The target is PurS, a subunit of phosphoribosylformylglycinamidine synthase, from a Bacillota bacterium.

Target sequence: MKFQGKIKIKLRPSILDPHAHATMKVLQTQGYSNVESLLIGKFMEVVVEAPSLEEAENLIHLLCQEVLTNPIMEDYELEVREV

Starting nanobody, numbered sequentially along the chain: QVQLQESGGGLVQAGGSLRLSCAASGGRLSRGLMAWFRQAPGKAREFAAGISWEDGTTDYEDSVKGRFTISRDNAKNTMYLQMNSLKPEDTAVYYCAAAKGHSTRYLRRRGVYIYWGKGTQVTVSS

Co-folded model of the target and the binder:
Amino acid sequence: MKFQGKIKIKLRPSILDPHAHATMKVLQTQGYSNVESLLIGKFMEVVVEAPSLEEAENLIHLLCQEVLTNPIMEDYELEVREV
Amino acid sequence: QVQLQESGGGLVQAGGSLRLSCAASGGRLSRGLMAWFRQAPGKAREFAAGISWEDGTTDYEDSVKGRFTISRDNAKNTMYLQMNSLKPEDTAVYYCAAAKGHSTRYLRRRGVYIYWGKGTQVTVSS
């Protein structure tokens, strides 16, 4: 069976994002002073073969923690569905 | 790569105490989550206690709160569960579980834990 994982990946709140910080400075300099915050993250979609939804979720959690994210700096949220 | 080994289970009379240990090897968990789950006969594996390796935040399932204490030893990469005032309903296989790099909001969430020990039996006789 095939399952799709949709993964939202963000830096932990305690980690300074240089790209977001620099982008905020550009926004302020160009007159967009009403922009109060900016969060930049990654989105991934992965398709896996697994015998069940539970096994697909377990596999994608493993991939996230070992390969797809940096667990020291990033958090992720996962949604899995059959496709 | 991460391997978890539980120890300290056994048979104890109601009202007694046990201390479980979970040694982690094959990787660092210095920012991760660790937890104890337990599975009573005929029941699902349920969260009992968890700890964040990063900041020491703990959480407990309501039925064990005040009786169980989870702790960590960062130097030994080991988590402990002190179980006091044990009751027959605490009888279960206790599993150590770990996840890398997660915030404490996921402490209770079984699906986040990707590393599991083989479990240790705790039997509390009346």

Every structure here is computed, and every statement about binding rests on a prediction of the interface, not a measurement.

The first round combines Arg31Ile in CDR1 with Lys100Asn and Gly101Thr in CDR3, which together likely favor complex formation. The starting nanobody has no reliable placement, whereas this one docks and becomes the current lead. Asn100 and Thr101 hydrogen-bond through their backbones to the target's Gln65, and Asn100 also rests against its Pro71. Ile31 makes no lasting contact, though the credit cannot be divided.

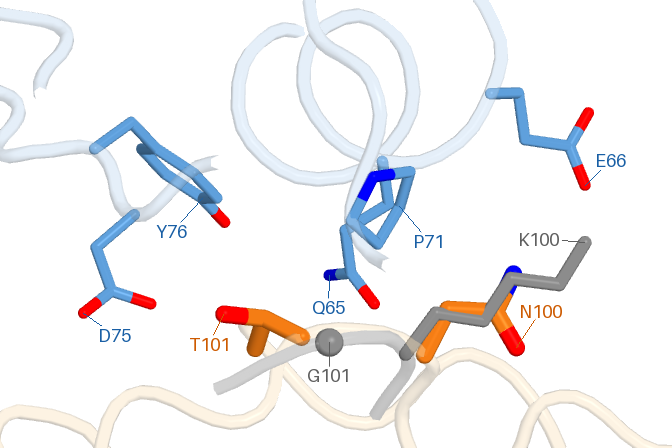
Lys100Asn and Gly101Thr near the target's Gln65, Pro71 and Tyr76, with old side chains gray, new ones orange and target residues blue. Only one of the repeated predictions is pictured each time, with dashes for its possible hydrogen bonds; the text goes by what most predictions agree on, which may be fewer bonds.

Against that lead, a variant with Arg105Lys, Tyr106Phe and Ile114Ser has a looser predicted hold, and its placement becomes uncertain. In the lead, Arg105 forms a salt bridge with the target's Glu77, Tyr106 hydrogen-bonds to the backbone of its Leu78, and Ile114 lies against its Leu62 and Gln65. Phenylalanine lacks the hydroxyl and serine offers little nonpolar surface, so either could be costly.

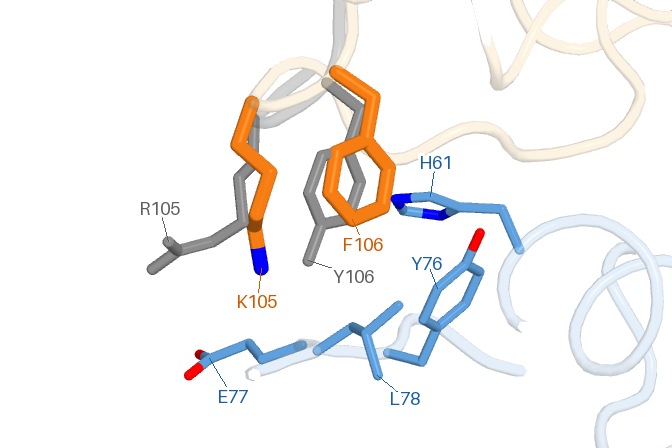
Tyr106Phe and Arg105Lys beside the target's His61, Tyr76, Glu77 and Leu78.

Ala99Pro is predicted to be neutral for binding and is not kept. Either residue only grazes the target's Gln65. The binder's Arg109 gains a hydrogen bond to the target's His61, but its Arg105 nears the like-charged Lys10 of PurS, perhaps offsetting that gain.

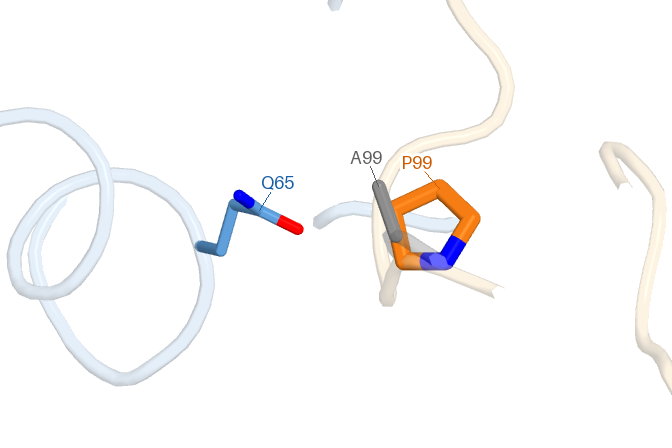
Ala99Pro beside the target's Gln65.

Glu54Asp, Ser103Leu and Gly111Met together likely disfavor complex formation strongly, leaving no dependable docking. The binder's Glu54, in CDR2, pairs with the target's Arg12, and aspartate may fall short of it. Leucine puts a greasy group where Ser103 meets the target's Asp75, and methionine adds bulk near its Asn58 and His61. Any of these might be responsible.

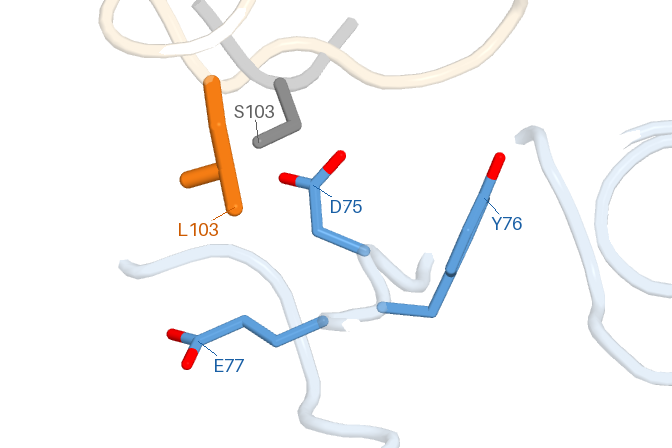
Ser103Leu beside the target's Asp75, Tyr76 and Glu77.

With Arg105Lys alone, the modelled hold is neither firmer nor looser, and the lead stands. Lysine packs less against the target's Glu77 but keeps the salt bridge. The earlier loss therefore probably involved Tyr106Phe, Ile114Ser or both.

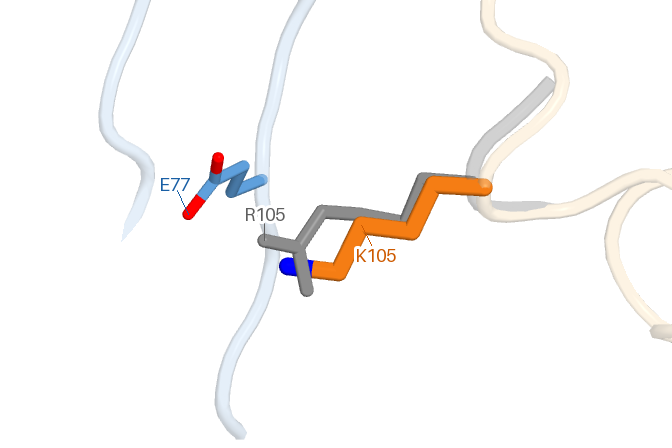
Arg105Lys beside the target's Glu77.

The next round, Glu54His, Ser103Lys and Val112Ile, hurts predicted binding and unsettles the docking. Histidine gives up the negative charge facing the target's Arg12, and isoleucine enlarges a residue already against its His61. Lysine might be expected to suit the target's Asp75, but any such benefit fails to rescue the set.

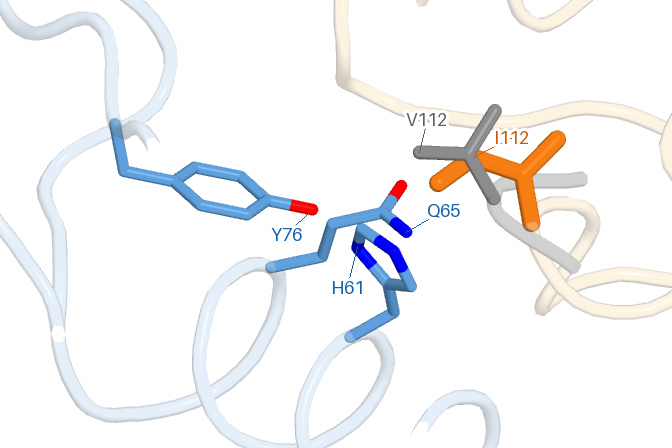
Val112Ile among the target's His61, Gln65 and Tyr76.

Ser103His, Gly111Asp and Ile114Met likely disfavor the complex by a wide margin, and no convincing placement remains. Aspartate brings negative charge toward a target helix that already carries Glu54 and Glu57. Methionine swaps the branched side chain lying on the target's Leu62 for a more flexible one. Both are plausible costs, but neither is isolated.

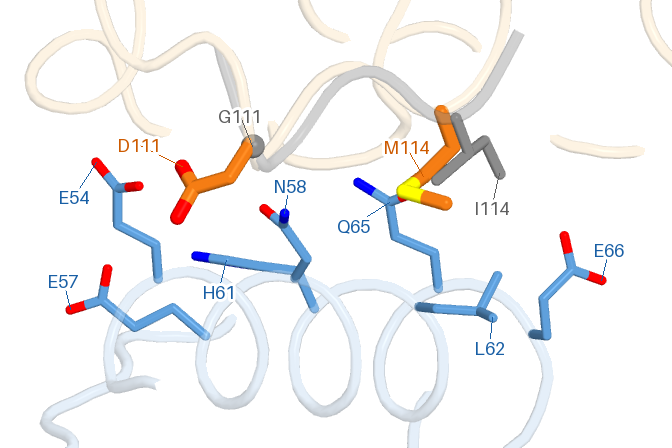
Ile114Met and Gly111Asp along the target's Glu57, Asn58, His61, Leu62 and Gln65.

With Thr101Ile and Gly111Val, the predicted hold is far looser than the current lead's, and the binder finds no settled position. Isoleucine removes a hydroxyl beside the target's Gln65, while valine may restrict a backbone that glycine left free. The contacts do not say which matters.

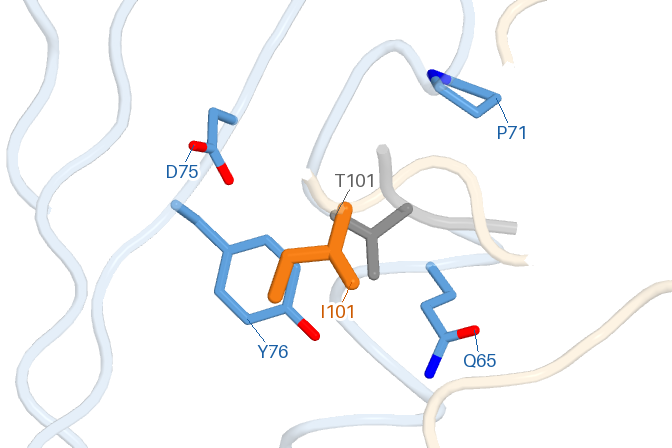
Thr101Ile near the target's Gln65, Pro71, Asp75 and Tyr76.

Glu54Lys with Thr101Lys badly hurts predicted binding, again with no reliable complex. The first substitution turns the salt-bridge partner of the target's Arg12 into a like charge, and the second puts a charge against its Gln65. Every variant that replaces the binder's Glu54 has now failed, though always with other substitutions present.

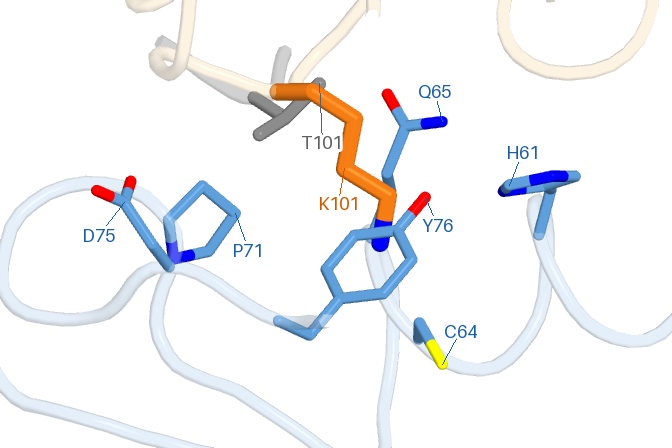
Thr101Lys, laid onto the earlier design's pose, near the target's His61, Gln65, Pro71 and Tyr76.

Asn100Leu, His102Glu and Val112Asn likely disfavor complex formation severely, and the docking dissolves. Glutamate could in principle pair with the target's Arg12, which His102 touches, but the acidic Asp75 of PurS is also nearby. The other substitutions alter residues whose backbones bond to the target's Gln65, so the cause stays open.

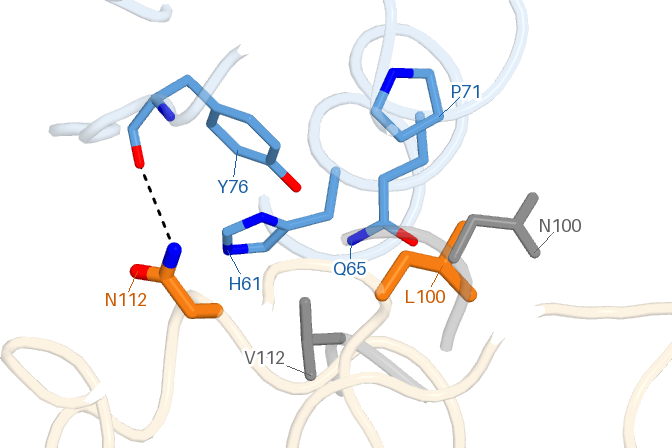
Asn100Leu and Val112Asn around the target's His61, Gln65, Pro71 and Tyr76.

Ser103His on its own gives a predicted hold level with the lead's and is not adopted. The ring reaches the target's Glu77 as well as Asp75, while the binder's Thr101 trades its hydrogen bond to Gln65 for one to Asp75. This points to Gly111Asp or Ile114Met in the earlier collapse.

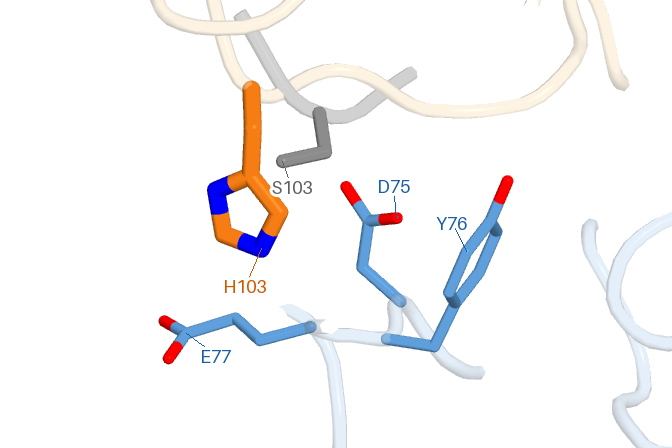
Ser103His beside the target's Asp75, Tyr76 and Glu77.

Ser103Asn with Gly111Pro helps predicted binding, and this variant becomes the current lead. Where glycine hardly reached the target helix, proline sits against Glu57 and Asn58 and makes a backbone hydrogen bond to Asn58. The binder's Tyr113 and Tyr115 gain hydrogen bonds to the target's Asn58 and Glu66, respectively. Asn103 only brushes the target, so proline seating the loop is the more attractive explanation, though it is not tested alone.

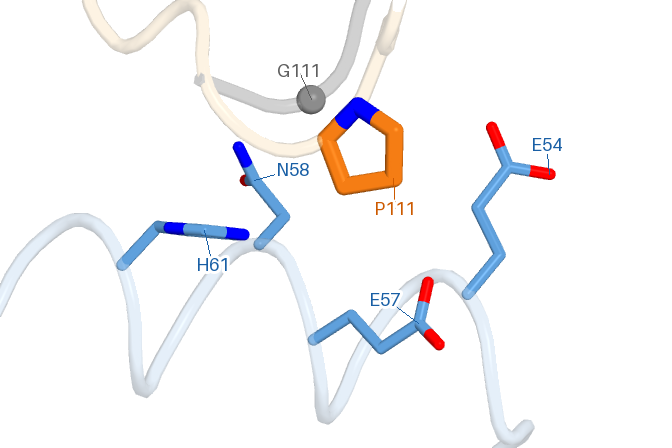
Gly111Pro against the target's Glu54, Glu57, Asn58 and His61.

Thr101Met likely favors complex formation and is carried forward. By now threonine only skims the target's Gln65, Pro71 and Tyr76, whereas methionine settles on Tyr76, and the binder's His102 gains a backbone hydrogen bond to the target's Asp75. A flexible, sulfur-bearing side chain suits an aromatic ring, which may explain the gain.

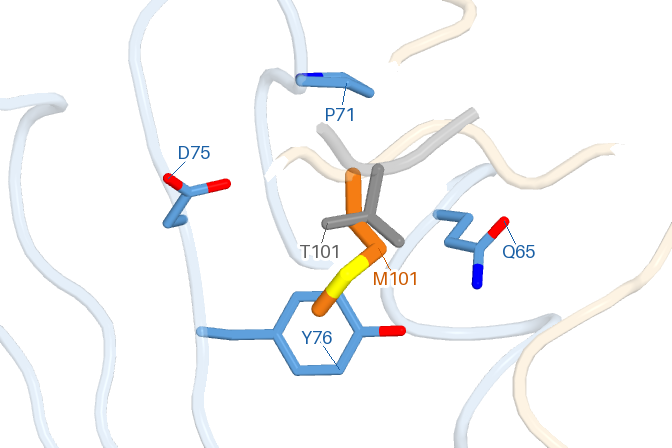
Thr101Met among the target's Gln65, Pro71, Asp75 and Tyr76.

Judged against this new lead, the Arg110Lys, Pro111Glu and Tyr113Trp variant has a looser predicted hold. Lys110 preserves the salt bridge to the target's Glu54, and tryptophan, like tyrosine, scarcely meets its Asn58. Glu111 keeps the backbone hydrogen bond but sits close to the target's Glu54 and Glu57, making repulsion the likeliest cause.

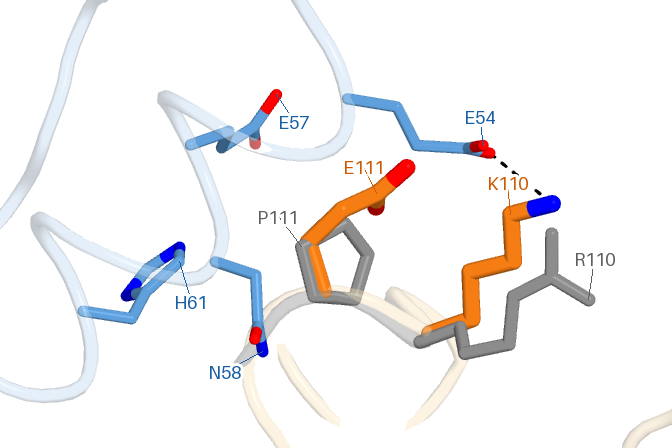
Pro111Glu and Arg110Lys facing the target's Glu54, Glu57, Asn58 and His61.

Asn100Ser, Arg105Lys and Arg110Phe are together neutral for predicted binding, so the lead stays. Serine reproduces asparagine's contacts with the target's Gln65 and Pro71. Lys105 slips away from the target's Glu77, and Phe110 merely leans on its Glu54. Both salt bridges go without evident cost, suggesting that neither is essential.

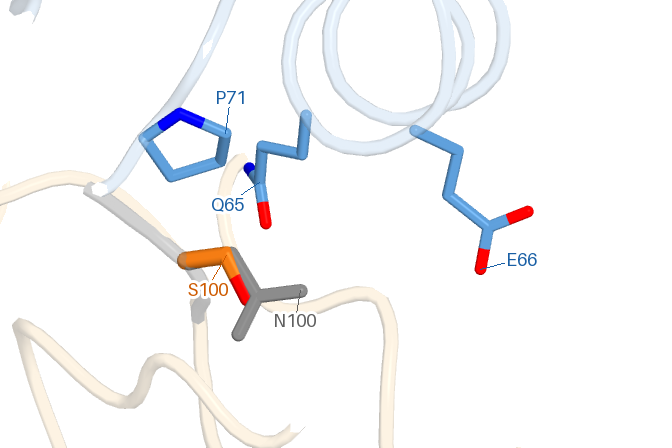
Asn100Ser near the target's Gln65, Glu66 and Pro71.

Asn100Ala, Met101Ala and Pro111Ser likely leave complex formation unaffected and are not retained. Ala100 and Ser111 keep the backbone hydrogen bonds to the target's Gln65 and Asn58, and Ala101 still reaches its Tyr76. Once the loop is seated, its path seems to matter more than these particular side chains.

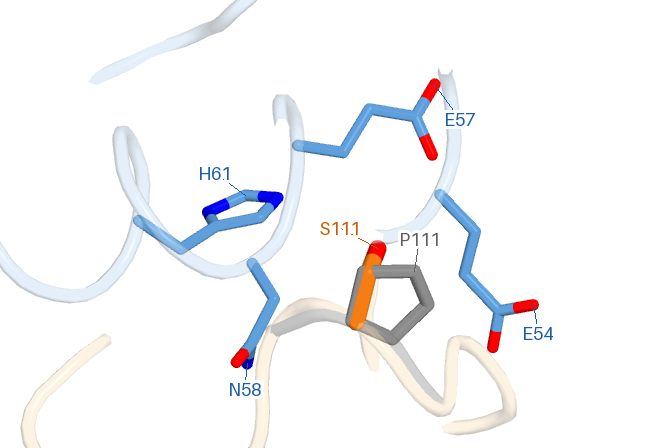
Pro111Ser beside the target's Glu54, Glu57, Asn58 and His61.

With Ser30Gly, Asn100Lys and Val112Ala, the modelled hold is firmer, and the variant takes over as lead. Lys100 and Ala112 keep their predecessors' contacts, including the backbone bonds to the target's Gln65. Gly30 eases off the target's Pro71, while the neighboring Leu29 comes to rest on its Ile72. These small shifts do not clearly explain the gain. Lysine is also the starting residue at 100, so docking does not require asparagine there.

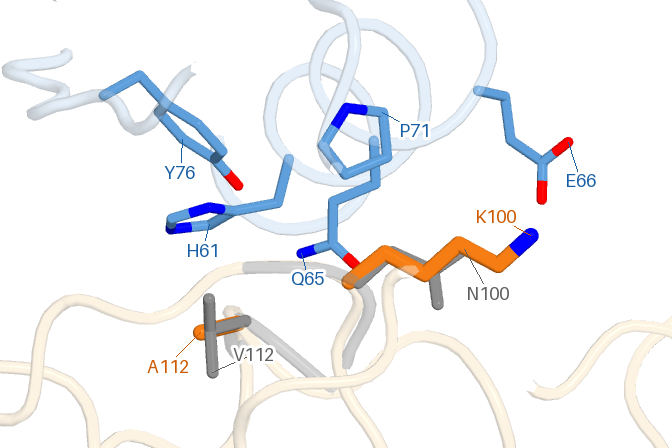
Asn100Lys and Val112Ala around the target's His61, Gln65, Glu66 and Pro71.

Tyr106His with Tyr115Lys hurts predicted binding. Tyr106 lies across the target's His61 and Glu77 and bonds to the Leu78 backbone, whereas the shorter histidine only grazes His61. Lys115 and Lys100 both form salt bridges with the target's Glu66, but these apparently cannot make up for the lost tyrosine contacts.

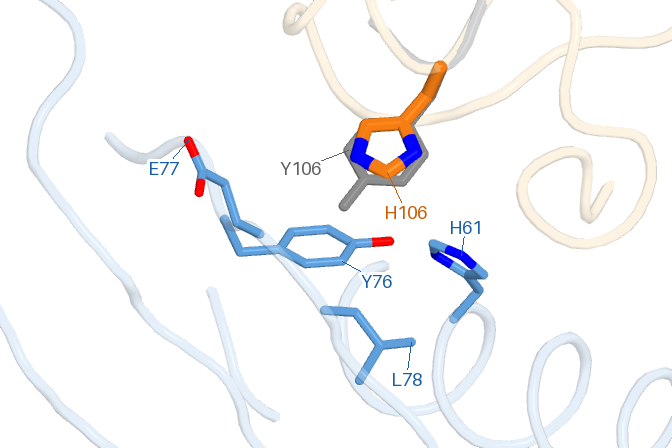
Tyr106His near the target's His61, Tyr76, Glu77 and Leu78.

Leu29Ser with Met101Thr likely leaves complex formation unchanged, and the lead is kept. Serine lets go of the target's Ile72, threonine lies on its Gln65 instead of Tyr76, and the binder's His102 loses its hydrogen bonds. A new salt bridge from Lys100 to the target's Glu66 may compensate, so methionine's advantage seems to depend on context.

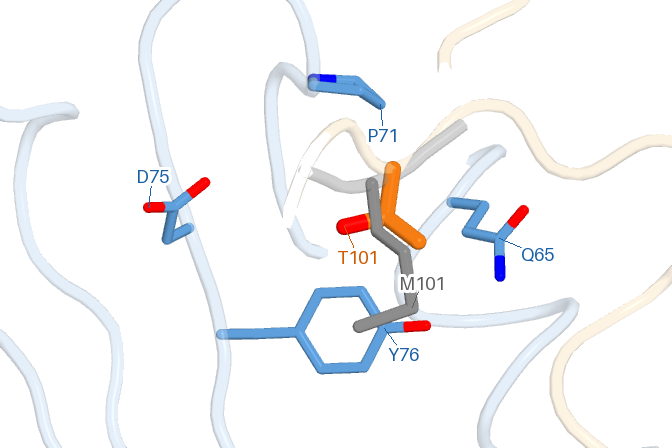
Met101Thr among the target's Gln65, Pro71, Asp75 and Tyr76.

The best design is thus the lead established by Ser30Gly, Asn100Lys and Val112Ala. It differs from the start by Ser30Gly, Arg31Ile, Gly101Met, Ser103Asn, Gly111Pro and Val112Ala, and has a confidently modelled interface with far better predicted binding.

Its sequence: QVQLQESGGGLVQAGGSLRLSCAASGGRLGIGLMAWFRQAPGKAREFAAGISWEDGTTDYEDSVKGRFTISRDNAKNTMYLQMNSLKPEDTAVYYCAAAKMHNTRYLRRRPAYIYWGKGTQVTVSS

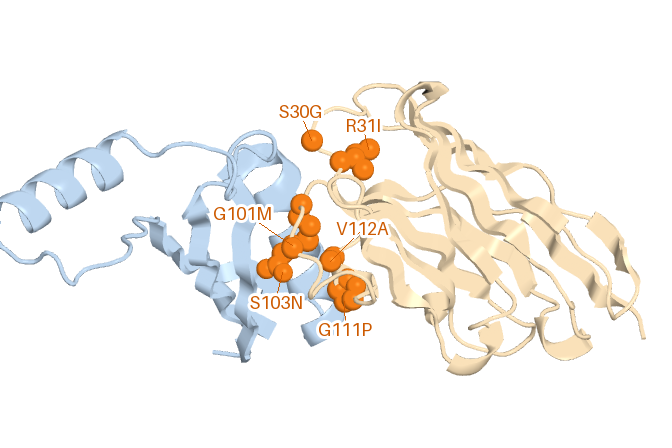
The whole final complex, with the target pale blue, the binder pale orange and side chains that differ from the start as orange spheres.

The predictions favor a CDR3 laid along the target's Glu54 to Glu66 helix and the adjoining strand, with backbone hydrogen bonds from binder positions 100 and 112 to Gln65, from 111 to Asn58, and from 102 and 103 to Asp75. Position 100 accepts lysine, asparagine, serine or alanine. They favor proline or serine at 111, a small residue at 112, and methionine at 101 against the target's Tyr76, although smaller residues can serve there.

The binder side chains most worth keeping appear to be Tyr106, reaching the target's Leu78 backbone, Ile114 on its His61 and Leu62, and Glu54 opposite its Arg12, though none is tested alone. The salt bridges from the binder's Arg105 and Arg110 look negotiable. The predictions argue against an acid at 111, against removing the negative charge at binder position 54, and against trading the tyrosine contacts at 106 for extra charge pairs elsewhere.